Researcher: This site on the Arabidopsis vesicle-fusing ATPase mixes greasy leucines with charged and polar side chains, mostly on helices. How can a nanobody cover the first without stranding the second?

Target: MAGARSKADVTSPLRYDERLRILEAATEKMRKEGALDSNLNLGVIASRTVNYDRPELELLVRLAQGNALSTQLLRKRGDPTTEGLKLTIGDFTSAMVDVKPASENESSSSSP

Starting nanobody: QVQLQESGGGLVQPGGSLRLSCAASGRTSSFSVLGWFRQAPGKGREFVASIRRIGSRTDYTDSVKGRFTISRDNAKNTMYLQMNNLKPEDTATYYCARIDYGVGGSLSDILTHWGQGTQVTVSS

Predicted starting complex, target first:
Amino acid sequence: MAGARSKADVTSPLRYDERLRILEAATEKMRKEGALDSNLNLGVIASRTVNYDRPELELLVRLAQGNALSTQLLRKRGDPTTEGLKLTIGDFTSAMVDVKPASENESSSSSP
Amino acid sequence: QVQLQESGGGLVQPGGSLRLSCAASGRTSSFSVLGWFRQAPGKGREFVASIRRIGSRTDYTDSVKGRFTISRDNAKNTMYLQMNNLKPEDTATYYCARIDYGVGGSLSDILTHWGQGTQVTVSS
């Protein structure tokens, strides 16, 4: 058994549609602001995040946002800005390296 | 709401060292990526370095690589910037800021609000 957890940890895993809804809610303002890459399909991210709970999905989004902005800040000399920022599937894939579900004893097909 | 407070600036001679701190308070679980920025007099603000609350990845702008080291102490919710071999061109007000803004946040809330910063002056 993985590490000792309180009795609150016995919740059912989130289904695909629940994970997708969380990802959509977490990125909704970026979508409205035109900051989601046209090739970013959140359904793909949802399919790749089996066994993630809500806090893990929200952390994933925050890290992906940071990856996108850090990449832009490194590329563009001068003024820090969110202008032209696009959140990409690559930003999520990079974030998945650092965010693993609590059940990470499972072999996952994810790779960098 | 997360509040960030910079400290550790000062006056040093070229070649000297300083360590800056960025203390986070409030809802510290609401951020995952922080960065250091700086603004010299009469110039725009520029990115210096960033760190995540988890993992080992750090990013540095080219002009500080090899001289500056970003680090964190998650138990204290504090990020640090160790600055070695300081040069007059490093003279600036240094700021820390979130590089993410959490679930449901707006891009208009990022990089638009800055604290007072901490002054670093490297005398020539």

Modeller: Every structure and outcome here is computed, not measured. Numbering runs sequentially along each chain, not by an antibody scheme. Swaps are in the binder, the residues they touch are the target's, and each design is compared with the parent, the best so far.

Researcher: Tyr101 in CDR3 rests on Met30 and Gln65. What about tyrosine 101 to arginine?

Modeller: A predicted gain, making this the parent. The arginine only grazes Gln65, but binder Ile99 picks up Leu73 and binder Leu107 reaches Leu85, so the benefit may come from the loop resettling.

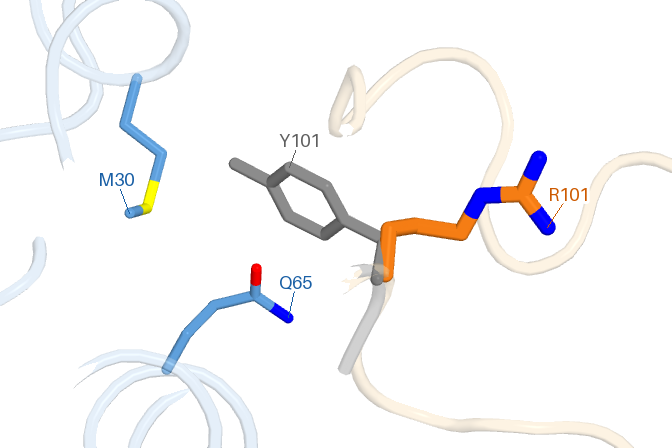
Tyrosine 101 to arginine by Met30 and Gln65, with the old side chain gray, the new orange and target residues blue. Here and below, any dashes link polar atoms that lie close in one sampled model; the text goes by what most predictions agree on, which may be fewer bonds.

Researcher: Arg57 in CDR2 touches Asn67 and hydrogen-bonds to Thr71, while Leu111 in CDR3 sits on Pro80. Arginine 57 to glutamine, with leucine 111 to isoleucine?

Modeller: That ranks far worse. The pose moves, the shorter glutamine loses Thr71, and the isoleucine finds no stable partner. Either loss could be responsible.

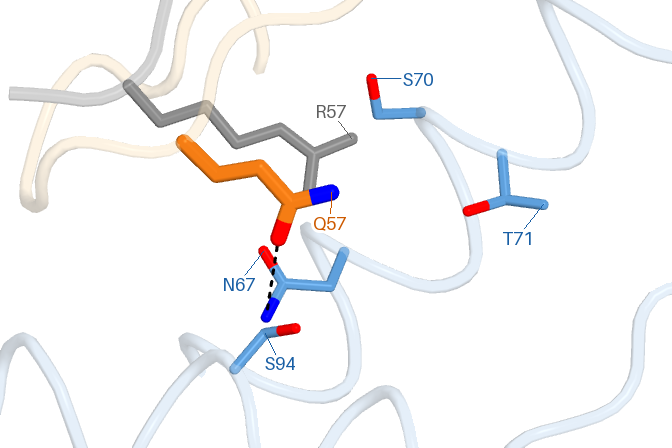
Arginine 57 to glutamine near Asn67, Ser70 and Thr71.

Researcher: Ser32 in CDR1 hydrogen-bonds to Arg62 and touches Leu63; Gly102 skims Arg62 and Gln65. Serine 32 to alanine, plus glycine 102 to serine?

Modeller: It scores above the parent and replaces it. Alanine lies against Arg62 and Leu63, while binder Ser30's backbone now bonds to Arg62. Ser102 makes no lasting contact.

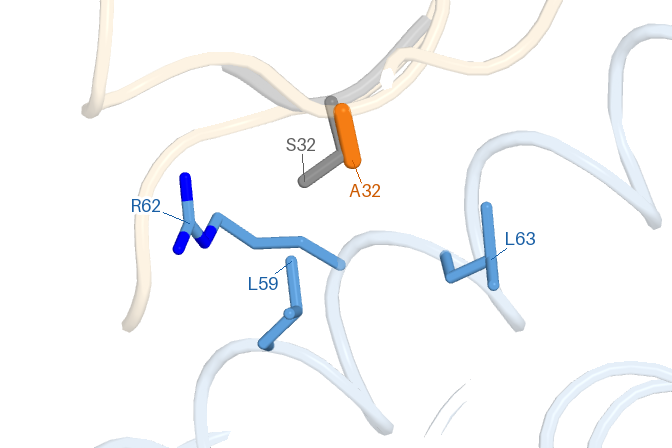
Serine 32 to alanine beside Leu59, Arg62 and Leu63.

Researcher: And reverting that free-standing residue, serine 102 to glycine?

Modeller: No real change, so the serine stays. Glycine has no steady partner either. This points to Ala32 for the previous gain, perhaps because a methyl suits Leu63 and the hydrocarbon stem of Arg62.

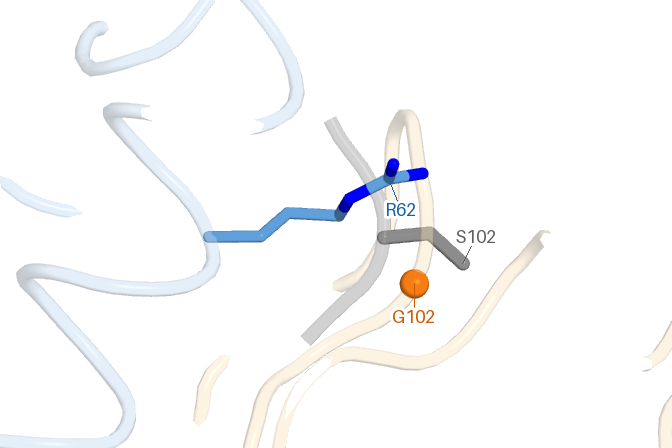
Serine 102 to glycine near Arg62.

Researcher: Arg101 brushes Arg62 and Gln65, and Val103 touches Glu58. Arginine 101 to glutamine and valine 103 to asparagine?

Modeller: Level with the parent, which stands. Gln101 makes a backbone hydrogen bond with Gln65, and Asn103 touches Ala26 and Glu58. The arginine's charge seems dispensable.

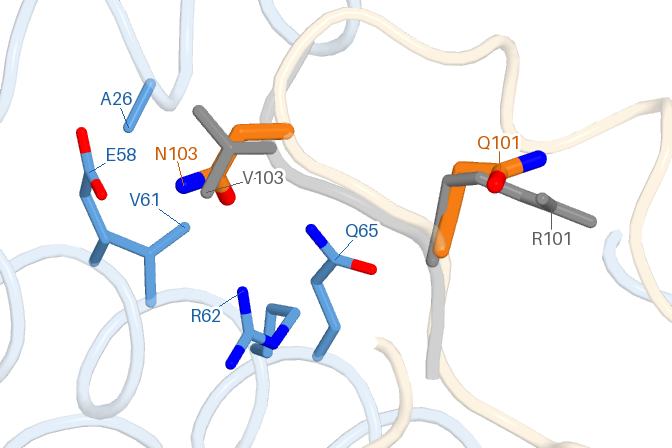
Arginine 101 to glutamine and valine 103 to asparagine near Ala26, Glu58 and Gln65.

Researcher: Ser50 hydrogen-bonds to Ser70, Arg98 lies near the like-charged Arg62, and Leu107 contacts Met30, Glu33 and Leu85. Serine 50 to glutamine, arginine 98 to lysine and leucine 107 to methionine?

Modeller: A large predicted loss. The new residues keep similar contacts, which explain little. Binder Arg52 does lose its bond to Ser70, possibly crowded by the glutamine.

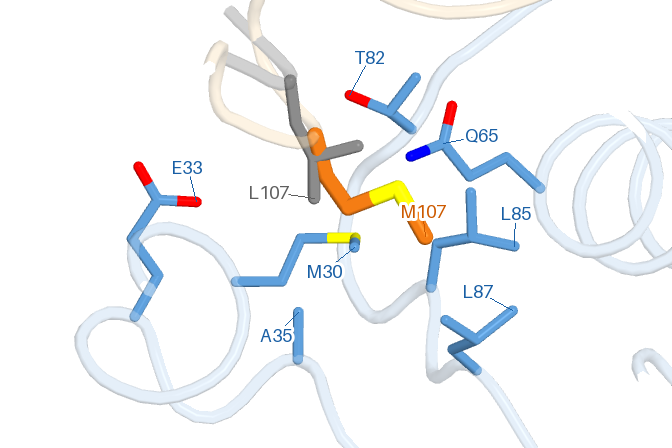
Leucine 107 to methionine among Met30, Glu33, Ala35 and Leu85.

Researcher: Ser29 and Ser30 in CDR1 bond to Arg62 through their backbones. Serine 29 to glutamate and serine 30 to tryptophan?

Modeller: The ranking holds steady, and neither is kept. Both bonds survive, presumably because they need no particular side chain.

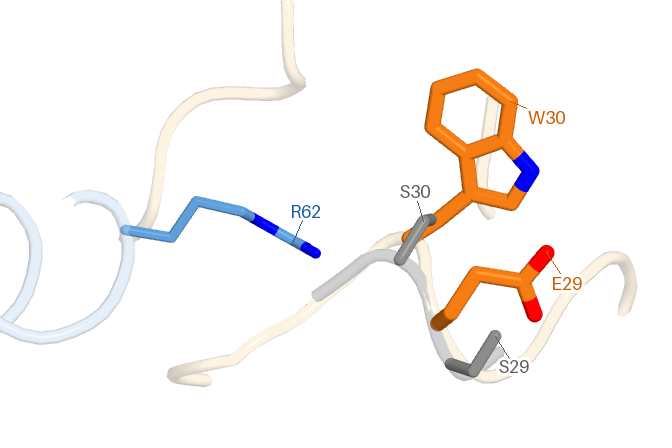
Serine 29 to glutamate and serine 30 to tryptophan by Arg62.

Researcher: Ser56 in CDR2 grazes Asp98, and Leu111 still covers Pro80. Serine 56 to aspartate with leucine 111 to tyrosine?

Modeller: This scores below the parent. The pose shifts, the tyrosine leaves Pro80, and the aspartate approaches Asp98. Charge repulsion and lost packing are both plausible causes.

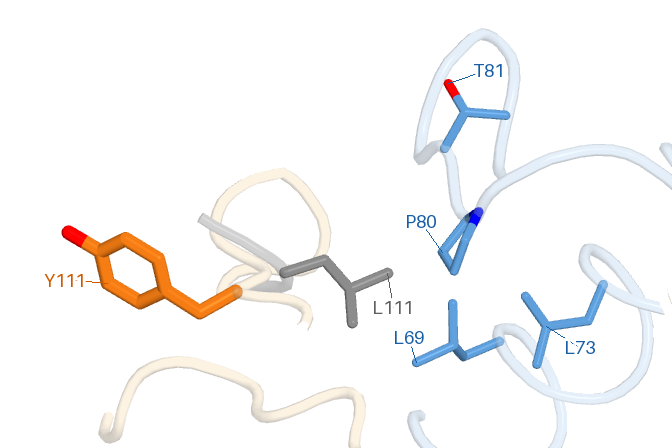
Leucine 111 to tyrosine near Leu69, Leu73 and Pro80.

Researcher: Ala32 lies on Arg62 and Leu63, while Gly104 and Gly105 skim Lys29. Alanine 32 to serine, glycine 104 to asparagine and glycine 105 to aspartate?

Modeller: It ranks worse, despite a backbone bond from Asn104 to Lys29. Ser32 keeps only Leu63, consistent with a preference for alanine, though replacing two glycines could also strain CDR3.

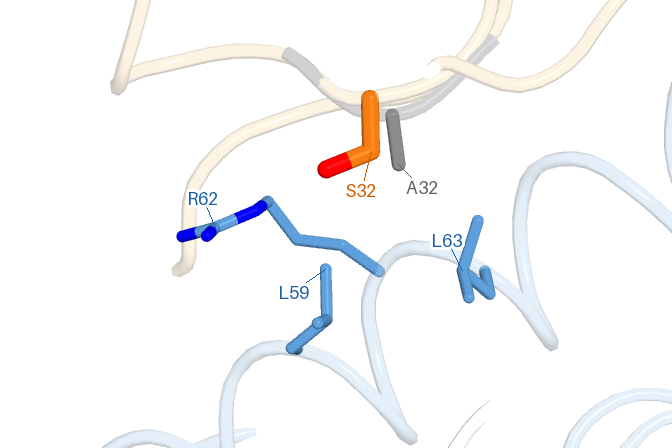
Alanine 32 to serine beside Leu59, Arg62 and Leu63.

Researcher: Val103 meets Glu58, and Ile110 meets Thr82. Valine 103 to alanine and isoleucine 110 to lysine?

Modeller: A predicted loss. Alanine loses Glu58, lysine stretches along Pro80, Thr81 and Thr82, and the shifted binder gives up CDR1 contacts with Arg62. That uncharged patch may suit lysine poorly.

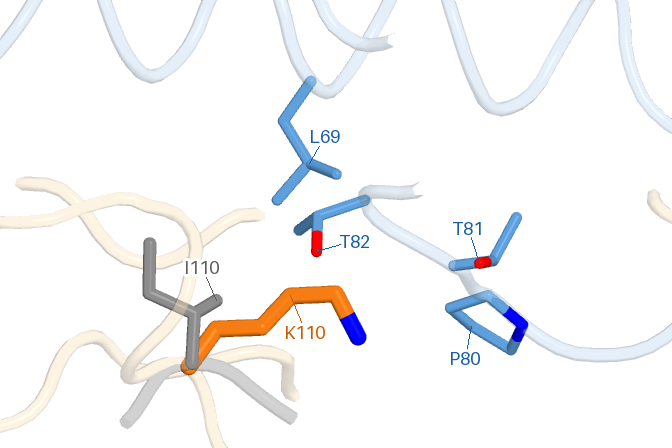
Isoleucine 110 to lysine near Pro80, Thr81 and Thr82.

Researcher: What about serine 30 to tryptophan alone, where the backbone holds Arg62?

Modeller: Essentially a tie, so the parent remains. The backbone bond persists, and the ring finds nothing to pack against.

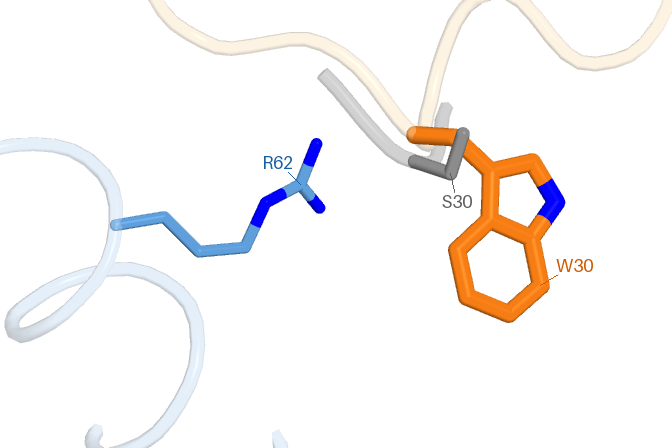
Serine 30 to tryptophan by Arg62.

Researcher: Ala32 touches Arg62 and Leu63; Leu107 touches Met30, Glu33 and Leu85. Alanine 32 to glycine with leucine 107 to phenylalanine?

Modeller: The pair scores below the parent. Phenylalanine reaches further, to Lys86 and Leu87, but drops the backbone bond with Glu33, and glycine hardly meets its neighbours. The wider contact apparently cannot offset those losses.

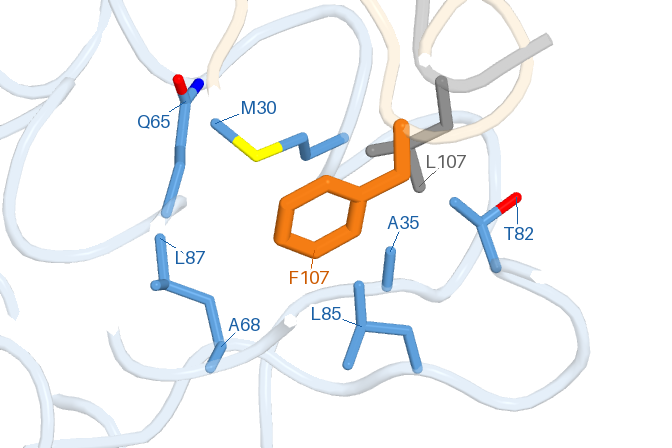
Leucine 107 to phenylalanine among Met30, Ala35, Leu85 and Leu87.

Researcher: Arg52 in CDR2 touches Leu63 and hydrogen-bonds to Asn67 and Ser70; Leu107 and Leu111 cover Leu85 and Pro80. Arginine 52 to glutamate, leucine 107 to arginine and leucine 111 to alanine?

Modeller: Far worse, with no reliable pose from which to read contacts. Putting a charge in a greasy pocket is a likely problem, but it cannot be separated from the other swaps.

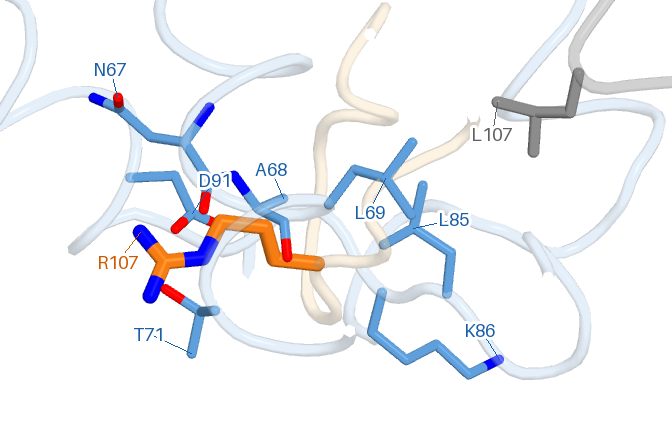
Leucine 107 to arginine, laid onto the parent's pose, near Leu69, Leu85 and Lys86.

Researcher: Asp59 touches Leu74, Asp100 touches Arg62, and Gly104 skims Lys29. Aspartate 59 to arginine, aspartate 100 to tryptophan and glycine 104 to tyrosine?

Modeller: It falls far below the parent. Arg59 adds Ser70 and Tyr104 hydrogen-bonds to Glu58, but Trp100 scarcely reaches Arg62, and several CDR1 contacts there vanish. Removing an acid beside that arginine may be costly.

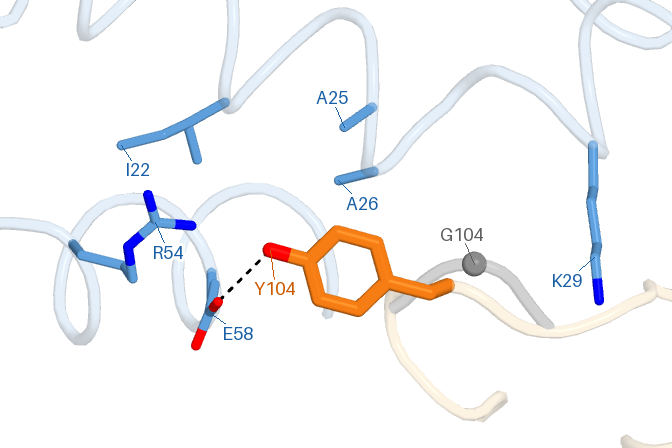
Glycine 104 to tyrosine near Ala25, Ala26 and Glu58.

Researcher: Ile54 in CDR2 leans on Asp98 and Val99. Isoleucine 54 to leucine?

Modeller: No appreciable difference, and isoleucine stays. Leucine touches both more lightly, suggesting that exact shape matters little here.

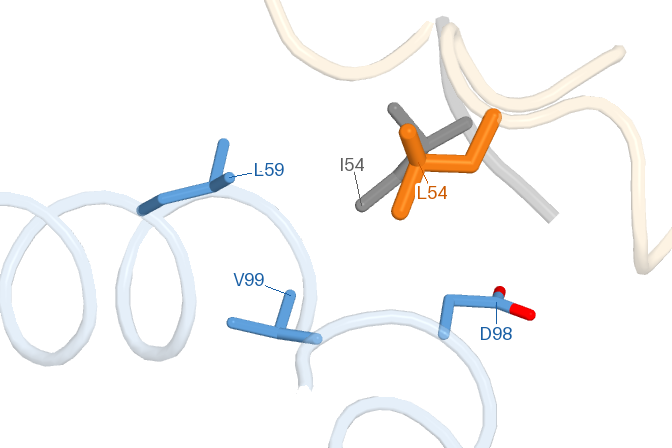
Isoleucine 54 to leucine near Leu59, Asp98 and Val99.

Researcher: Val33 in CDR1 sits on Gly66, and Ser50 bonds to Ser70. Valine 33 to isoleucine and serine 50 to tyrosine?

Modeller: That ranks worse. Isoleucine keeps Gly66, but tyrosine presses on Ser70 without the hydrogen bond. Binder Arg52 again loses Ser70, hinting at limited room.

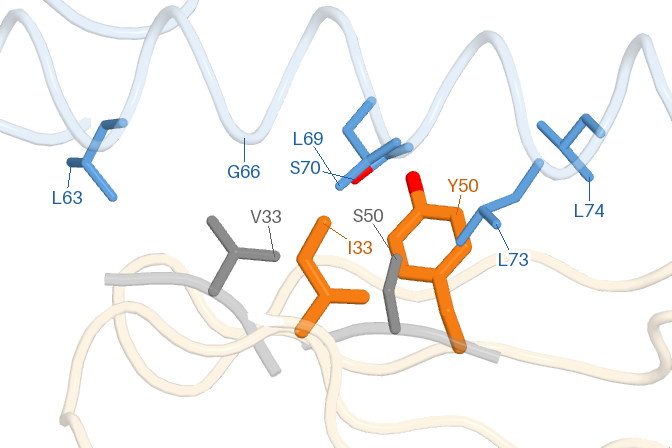
Valine 33 to isoleucine and serine 50 to tyrosine near Gly66 and Ser70.

Researcher: Arg52 bonds to Asn67 and Ser70, Arg101 brushes Arg62 and Gln65, and Asp109 has no steady partner. Arginine 52 to leucine, arginine 101 to tyrosine and aspartate 109 to isoleucine?

Modeller: A predicted gain, and the new parent. In a shifted pose, Leu52 covers Gly66 and Ile109 grazes Thr82. Tyr101 now lies on Gln65, Gly66 and Leu69 and bonds to Arg62's backbone, unlike the starting tyrosine. Glycine leaves the helix face open, which may favor nonpolar cover, though no single swap can take the credit.

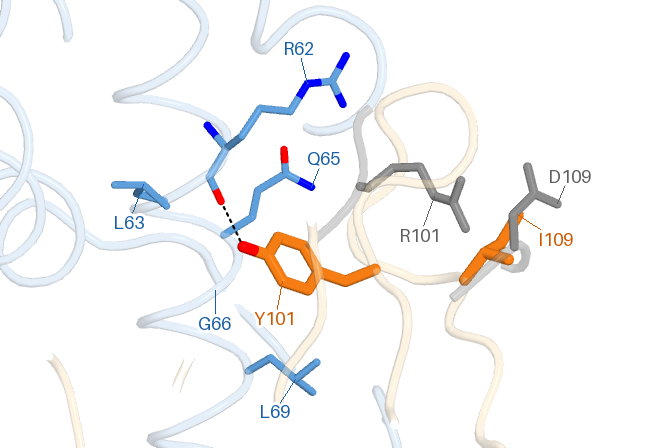
Arginine 101 to tyrosine and aspartate 109 to isoleucine, with Arg62, Gln65, Gly66 and Leu69.

Researcher: Phe31 now rests on Leu59 and Arg62, Ser56 hydrogen-bonds to Asp98, and Asp59 touches Leu74. Phenylalanine 31 to leucine, serine 56 to aspartate and aspartate 59 to glutamate?

Modeller: Together they score below the parent. Leu31 loses Leu59, Asp56 faces Asp98's like charge, and Glu59 moves to Ser70, possibly displacing binder Arg57, which loses several contacts.

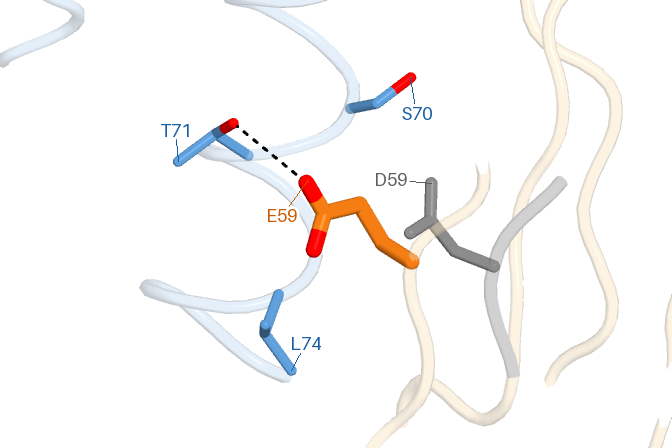
Aspartate 59 to glutamate near Ser70, Thr71 and Leu74.

Researcher: Which design comes out best overall?

Modeller: The one carrying Ala32, Leu52, Ser102 and Ile109, with Tyr101 restored. It ranks far better than the start, and its predicted interface is confident.

Final nanobody: QVQLQESGGGLVQPGGSLRLSCAASGRTSSFAVLGWFRQAPGKGREFVASILRIGSRTDYTDSVKGRFTISRDNAKNTMYLQMNNLKPEDTATYYCARIDYSVGGSLSIILTHWGQGTQVTVSS

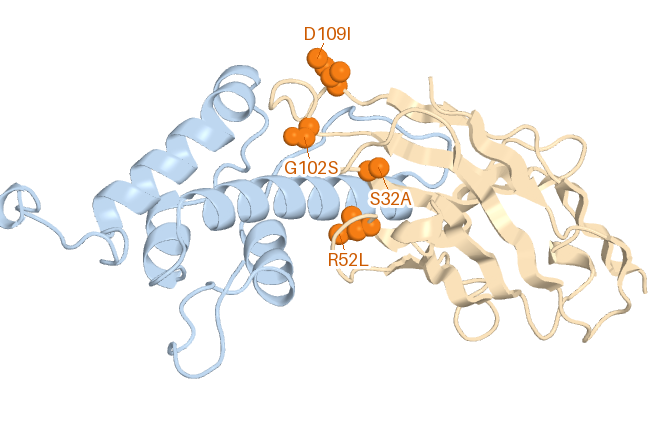
The final complex, target pale blue and binder pale orange, with side chains that differ from the start as orange spheres.

Researcher: So what does this target want?

Modeller: The predictions favor nonpolar cover along the helix: binder Phe31 on Leu59, Leu52 and Tyr101 over Gly66, and Val33 and Ile99 on Leu69 and Leu73. Binder Leu107 fills the pocket by Met30 and Leu85, and Ile110 meets Pro80. Polar partners complete the fit, with binder Arg57 at Thr71, Ser56 at Asp98, Ser106 and Ser108 at Glu33, and framework Arg45 at Asp79.

They also favor alanine at binder position 32, while 29 and 30 appear tolerant. Judging from combined swaps, avoid bulk at binder position 50, an acid at 56, a positive charge at 107 or 110, and replacing Arg57, Asp100 or Leu111.